# Fitting a minibinder to a DUF4440 protein

The target was a DUF4440 domain-containing protein from Micromonosporaceae, or possibly one domain of it. Its binding site was mostly helical, with some adjoining loop.

Target sequence: MPSSAPAAPATSSAPTPPTPSSGAQAATALDAYRGMWRAYVGASRIPDPQHADLARYTQGDALKVFVDGLTSMQRDGLVGQGDVTLHPKVTTVRPNASPPTVDIKDCVDTSKTRLVKKDGSPYKDTPGGRQSAKASVSRLDDGTWKVTSFALQSAGTC

The starting 83-residue minibinder: VEVLSKTKYKGIELLQIKVKGKEALIAYDKDSLLFRLLDSDEPYSIMLNLKGRKFIYMDKKNSKEFIKLAEEVEKFVLEYRKQ

The two are predicted to dock like this:
């Protein structure tokens, strides 16, 4: 899996008086993050590297990661099956960053997913498992929140 | 570097290329470039920052030869995008 995650930013654990709501931003960021995974899982079943929901929930480096992976599957004649189970946690809310950004850590369980050949021929997939993930979700100029960076580590990392 | 196909999706240019006899995928925009070799038994990909910083793909197996190839592809993309 490609990884483009930035080095973890310095953690801020102390709340300041919020002028944007930190809880609302965290909840909105988690929704975008979950939407990204739904879009990817759905796109992988075809696969469709231009699935409309990819760009609904991702932008920039995160979008490149998913489009690249789906294009690779398409070239190899593979489709995805199954679903992931997510355990995301917001690690940092940066409402005064430019753009406003929320950082997320996750332990994604991919053990019930697999890749198979579209034509039914044999394919030896790498087993899934619990995979550490990091993401950043940023507010765009139009007020929507999208995942802008995403990195996924190998199975066994959480 | 030979371009085999080109598509565009939501501001991201997607190229399938051949470089030094190997097929590869490139996804780029104004800010960064993702490069992946298709004919590798190991994951060889890298994200390059086109604005003066480089990302390293987290896979520790990126070789010196792969990094040189990625830099060659970066130079190609910087010229190609002027068209």
């Amino acid at each position: 899996m490609p990884s483009s995650a930035p080095a973890a930013p310095a953690t801020s654990s102390a709340p300041t008086p919020p002028t944007p709501s930190s809880g609302a931003q965290a909840a909105t960021a988690l929704d975008a993050y979950r939407g990204m995974w739904r879009a990817y899982v759905g796109a992988s079943r075809i696969p469709d590297p231009q699935h409309a929901d990819l760009a609904r929930y991702t932008q920039g480096d995160a979008l490149k990661v998913f489009v690249d992976g789906l294009t690779s599957m398409q070239r190899d004649g593979l489709v995805g099956q199954g679903d992931v189970t997510l355990h995301p946690k917001v690690t940092t809310v940066r409402p005064n960053a430019s753009p406003p950004t929320v950082d997320i850590k996750d332990c994604v369980d991919t053990s019930k997913t697999r890749l198979v050949k579209k034509d039914g021929s044999p394919y030896k997939d790498t087993p899934g498992g619990r995979q550490s993930a990091k993401a950043s979700v940023s507010r765009l100029d139009d007020g929507t929140w999208k995942v802008t960076s995403f990195a996924l580590q190998s199975a066994g990392t959480c | 570097v030979e371009v085999l196909s080109k598509t565009k999706y939501k501001g991201i240019e997607l190229l399938q290329i051949k470089v030094k006899g190997k097929e590869a995928l490139i996804a780029y925009d104004k800010d960064s470039l993702l490069f992946r070799l298709l004919d590798s038994d190991e994951p060889y990909s890298i994200m390059l920052n086109l604005k003066g910083r480089k990302f390293i793909y987290m896979d520790k197996k990126n070789s010196k030869e792969f990094i040189k190839l990625a830099e060659e592809v970066e130079k190609f993309v910087l010229e190609y995008r002027k068209q």

On the target, the site ran from Pro49 to Ala55 and along a helical stretch from Asp61 to Arg75. The binder faced it with a sheet of strands. Each step mutated the best design so far, the incumbent, and was compared with it. All structures were generated by a model and all binding effects predicted from them, with nothing measured.

## Across the binder's sheet

Step 1 combined Y9H and L34T, and it ranked worse than the starting design. The binder's Tyr9, on strand 1, had rested against the target's Gln50 and Val67 and hydrogen-bonded to the backbone of His51. Its Leu34, on strand 4, had lain against the target's Lys64 and Asp68. Both replacements were smaller and more polar, but the variant could not be placed reliably, so their contacts remained unknown.

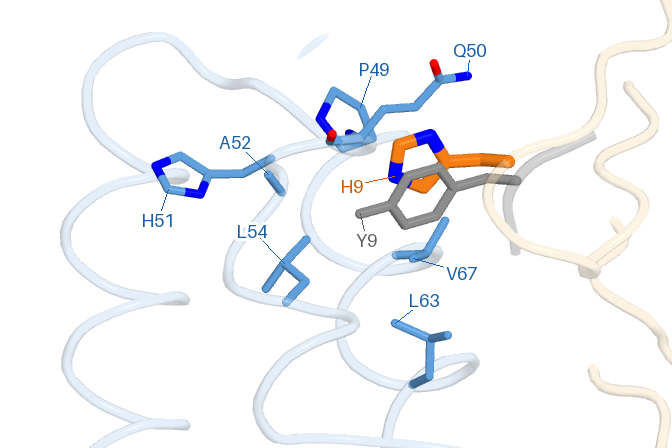
Y9H overlaid on the earlier pose near the target's Gln50, His51 and Val67, with the old side chain gray, the new one orange and target residues blue. Each close-up shows one of several predicted models, with close polar atoms joined by dashes; a bond that most other predictions lack is treated as absent in the text.

Step 2, K10I with Y57H, also ranked worse. The binder's Lys10 had leaned from a loop onto the target's Ala55, while its Tyr57 had no lasting contact. A branched isoleucine may have fitted that loop poorly, though without a dependable pose the mutations could not be judged separately.

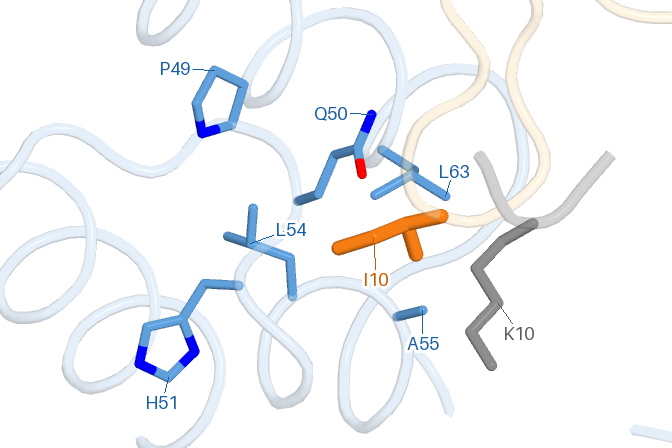
K10I overlaid on the earlier pose, beside the target's Leu54, Ala55 and Leu63.

A27P and M58F, in step 3, gave what was expected to be a weaker binder, again with uncertain placement. The binder's Ala27 had touched the target's Lys64 from strand 3, whereas its Met58 only grazed Gln153. Proline lacks the backbone NH that strands use to pair, which made it a plausible but unproven culprit.

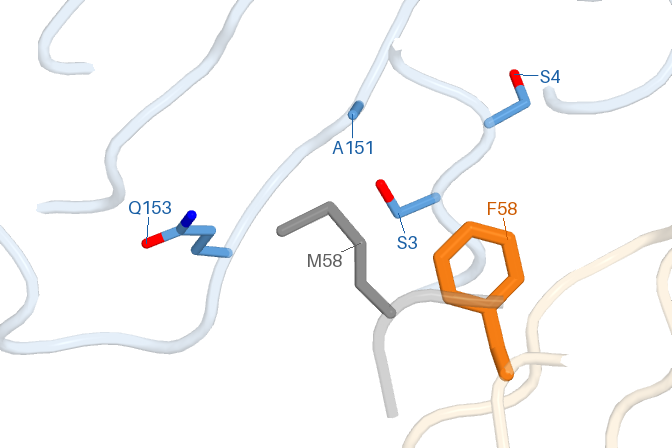
M58F overlaid on the earlier pose, near the target's Ser3, Ser4, Ala151 and Gln153.

Step 4 introduced R36Y and Y57N and ranked worse. The binder's Arg36, on strand 4, had lain against the target's Asp68 and formed a salt bridge with it, which a neutral tyrosine could not do. Binder position 57 had no steady contact to lose, but no clear binding arrangement emerged to confirm the charge as the cause.

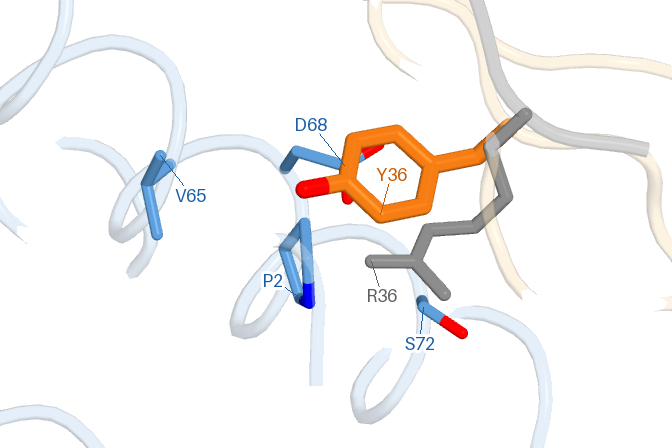
R36Y overlaid on the earlier pose, by the target's Val65, Asp68 and Ser72.

With I12Q and M58R, step 5 ranked below the incumbent. From strand 2, the binder's Ile12 had covered the target's Leu63 and Lys64. Glutamine probably suited the greasy surface of leucine and the lysine stem less well, although the pose was unresolved and the new charge at binder position 58 may have contributed.

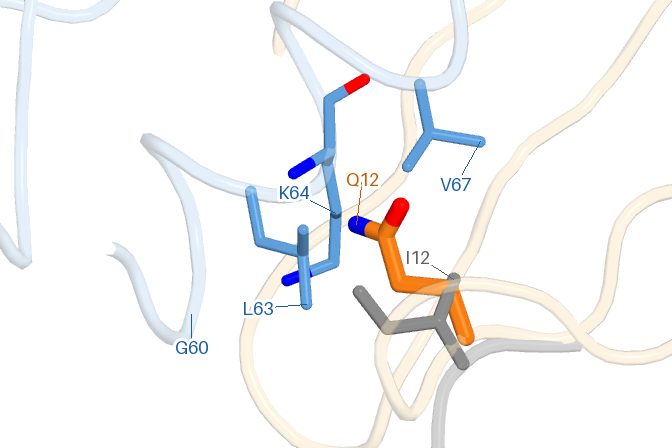
I12Q overlaid on the earlier pose, facing the target's Leu63, Lys64 and Val67.

## Around the target's Asp61 and Ala55

Step 6 made M47L alone, and the result was predicted to bind more weakly. The binder's Met47, on strand 5, had nestled against the target's Asp61 and Lys64. Leucine is similarly hydrophobic but branched and less flexible. The model could not settle on a pose, suggesting that shape mattered here.

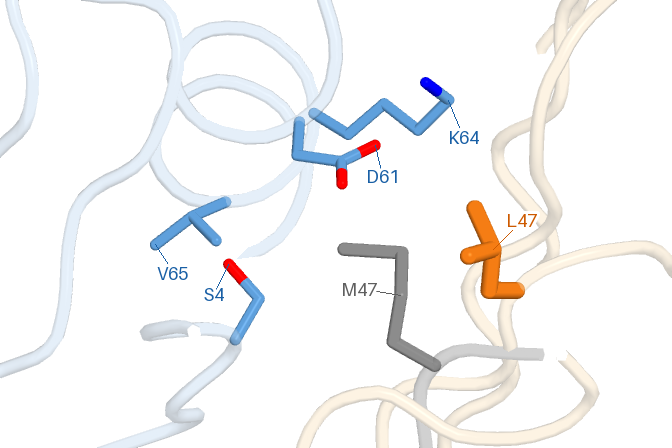
M47L overlaid on the earlier pose, next to the target's Asp61, Lys64 and Val65.

K10S, in step 7, ranked far better and became the incumbent. Where the binder's lysine had pressed on the target's Ala55, serine only brushed Ala55 and Leu63. The gains appeared next door: the binder's Tyr9 now reached Leu63 and added a hydrogen bond to the backbone of Ala55. A small side chain may have let the tyrosine settle in, which would also fit the earlier result with bulkier isoleucine.

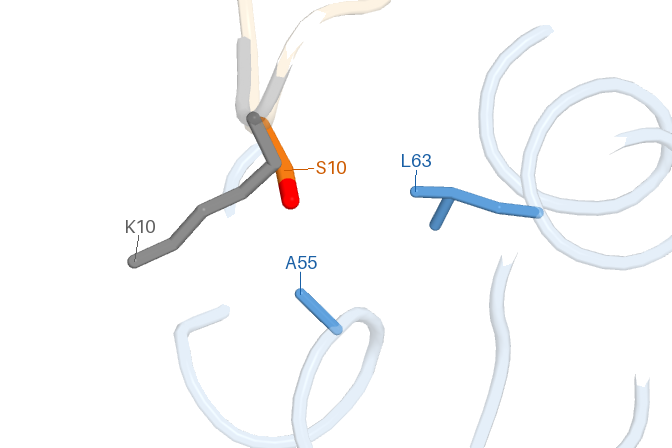
K10S beside the target's Ala55 and Leu63.

Step 8 paired Y9A with R36E and was expected to be a much weaker binder. Alanine removed the binder's ring that had spanned the target's Gln50, Ala55, Leu63 and Val67. Glutamate replaced the arginine that had bridged to the target's Asp68, bringing a like charge instead. Either could have explained why no trustworthy pose was found.

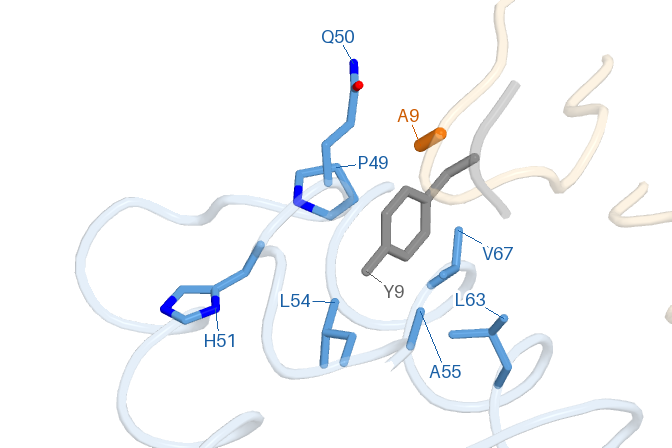
Y9A among the target's Gln50, His51, Ala55, Leu63 and Val67.

Step 9, K54A, ranked far worse. Neither lysine nor alanine at this binder loop position held any steady contact with the target, yet the binder's Tyr9 lost its packing against the target's Ala55. The effect was presumably indirect, and the contacts did not explain its size.

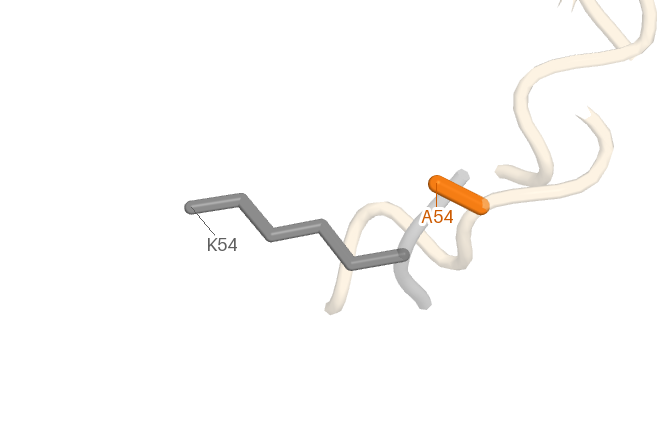
K54A, with no target residue close enough to be drawn.

S32N and L34H together made step 10 a far weaker binder in the prediction. Both lay on strand 4, where the binder's Ser32 had hydrogen-bonded to the target's Asp61 and Lys64, and its Leu34 had covered Lys64 and Asp68. A longer asparagine and a polar ring may have upset that close fit, but the variant's position was too uncertain to tell.

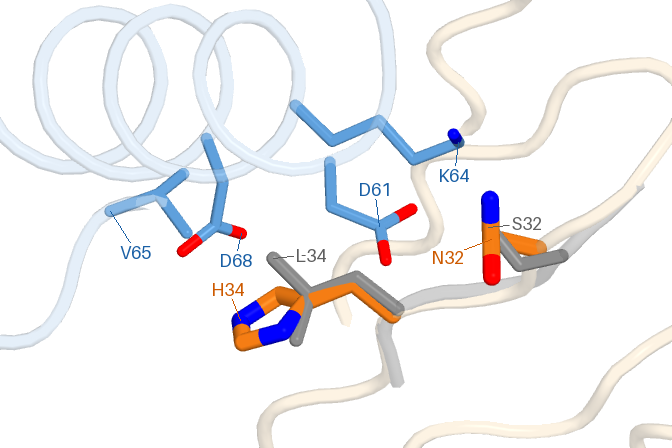
S32N and L34H overlaid on the earlier pose, opposite the target's Asp61, Lys64, Val65 and Asp68.

## Along the helix, between Leu63 and Arg75

Step 11 brought in L38F, which ranked far better and was carried forward alongside K10S. Like leucine before it, the binder's Phe38 lay against the target's Arg75 from strand 4. Elsewhere, the binder's Ser45 gained a hydrogen bond to the target's Asp68. An aromatic face suits arginine's flat, charged end, so the ring may have steadied this side of the interface.

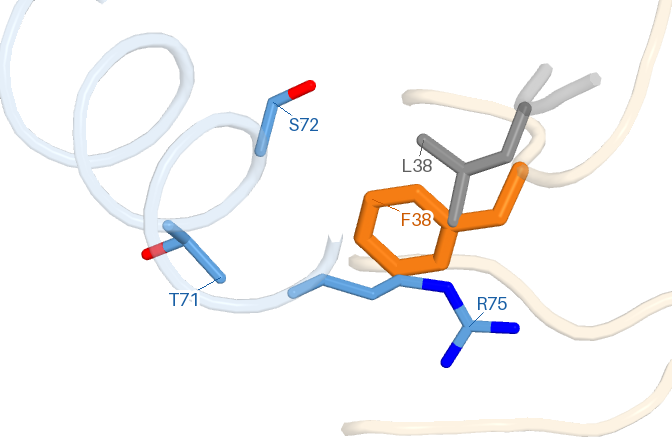
L38F by the target's Thr71, Ser72 and Arg75.

Y9W with L34Q, in step 12, ranked far below the new incumbent and yielded no convincing pose. Tryptophan kept binder position 9 aromatic, but it was larger and lacked tyrosine's hydroxyl, so it may not have fitted between the target's Gln50 and Leu63. Glutamine again made binder position 34 polar opposite the target's Lys64 and Asp68, leaving the cause ambiguous.

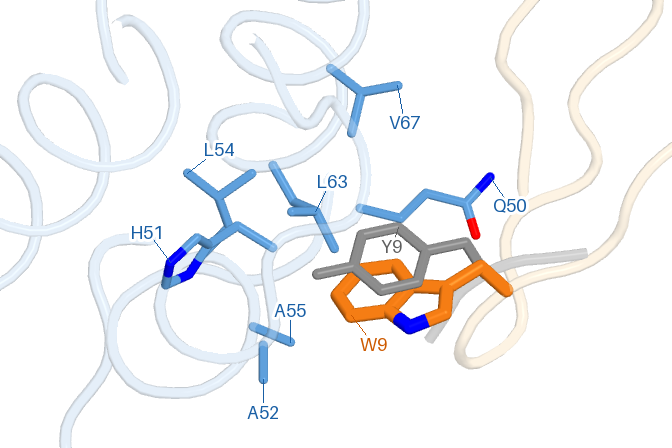
Y9W overlaid on the earlier pose, among the target's Gln50, His51, Ala55, Leu63 and Val67.

Step 13 tried F38M, and a much weaker binder was predicted. Methionine still met the target's Arg75 and also touched Ser72. However, the binder lost the salt bridge from its Asp39 to Arg75, the hydrogen bond from its Ser45 to Asp68, and the packing of its Met47 on Lys64. Since both leucine and methionine trailed phenylalanine, the flat ring seemed to matter more than hydrophobicity alone.

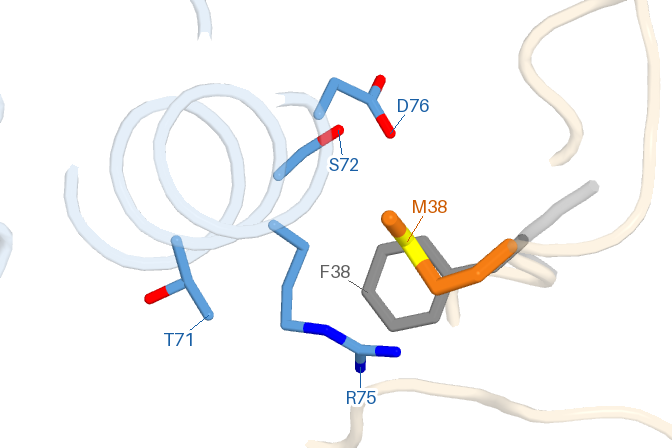
F38M near the target's Thr71, Ser72, Arg75 and Asp76.

Step 14 combined Q16E and A27I, ranked better and took over as the incumbent. Binder position 16, on strand 2, had no steady target contact before or after. At position 27, alanine had reached only the target's Lys64, while isoleucine also met Val67 and Asp68. The binder's Ile12 gained contact with Val67 too, though its Met47 slipped off Lys64. Isoleucine suits strands and plausibly filled a gap, but neither mutation was tested alone.

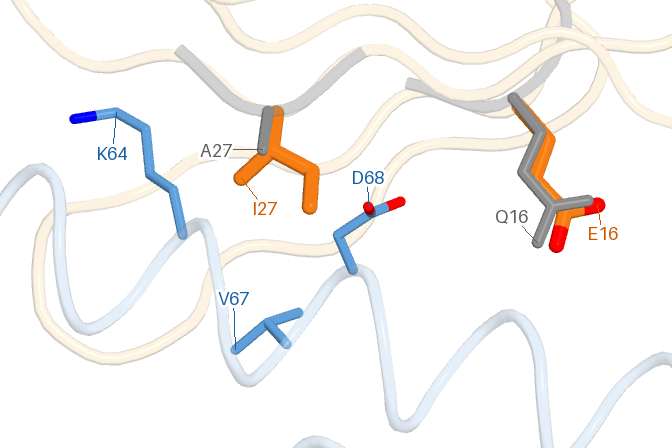
Q16E and A27I, shown with the target's Lys64, Val67 and Asp68.

I12V and S45I, in step 15, ranked far worse. The binder's shorter Val12 kept the target's Leu63 and Lys64 but no longer reached Val67. Its Ile45, in a loop, lacked serine's hydroxyl for bonding to Asp68 and merely skimmed Asp61 and Val65. The salt bridge from the binder's Asp39 to Arg75 also disappeared. Lost packing and lost polar contacts could both have contributed.

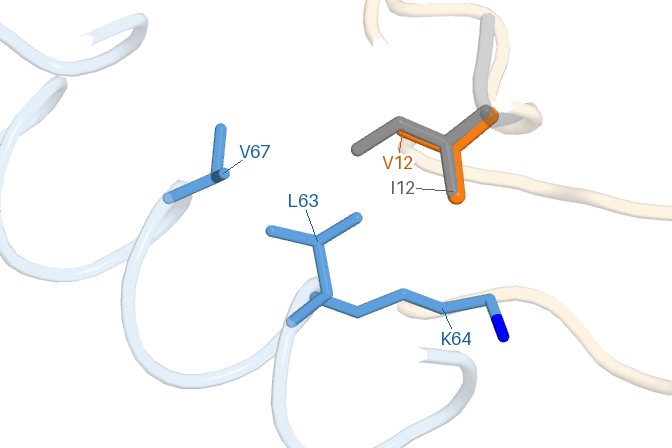
I12V facing the target's Leu63, Lys64 and Val67.

## What this target wants

The best design came from step 14 and carried K10S, Q16E, A27I and L38F. It ranked far better than the start, and its interface was modelled with confidence.

Its sequence: VEVLSKTKYSGIELLEIKVKGKEALIIYDKDSLLFRLFDSDEPYSIMLNLKGRKFIYMDKKNSKEFIKLAEEVEKFVLEYRKQ

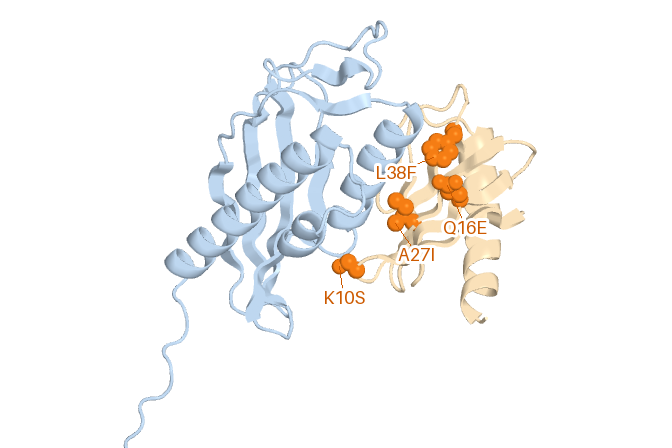
The whole final complex, with the target pale blue, the binder pale orange and side chains that differ from the start as orange spheres.

The predictions favored a hydrophobic center, with the binder's Ile12, Leu14, Leu25, Ile27 and Leu34 covering the target's helix from Leu63 to Thr71. At one end, they favored the binder's Tyr9, bonded to the backbone of the target's His51 and Ala55, with a small serine beside it. At the other, they favored an aromatic ring at binder position 38 against the target's Arg75.

Complementary charges surrounded that center: the binder's Asp29 met the target's Lys64, its Arg36 met Asp68, and its Glu23 and Asp39 met Arg75. The binder's Ser32 and Ser45 supplied hydrogen bonds from short side chains.

Single mutations argued most clearly against giving up the binder's Phe38, Met47 or Lys54, even though that lysine had no steady target contact. Paired mutations suggested, less firmly, avoiding replacements for Tyr9 or either hydrogen-bonding serine, polar side chains at 12 or 34, a shorter one at 12, proline at 27, and loss of the positive charge at 36.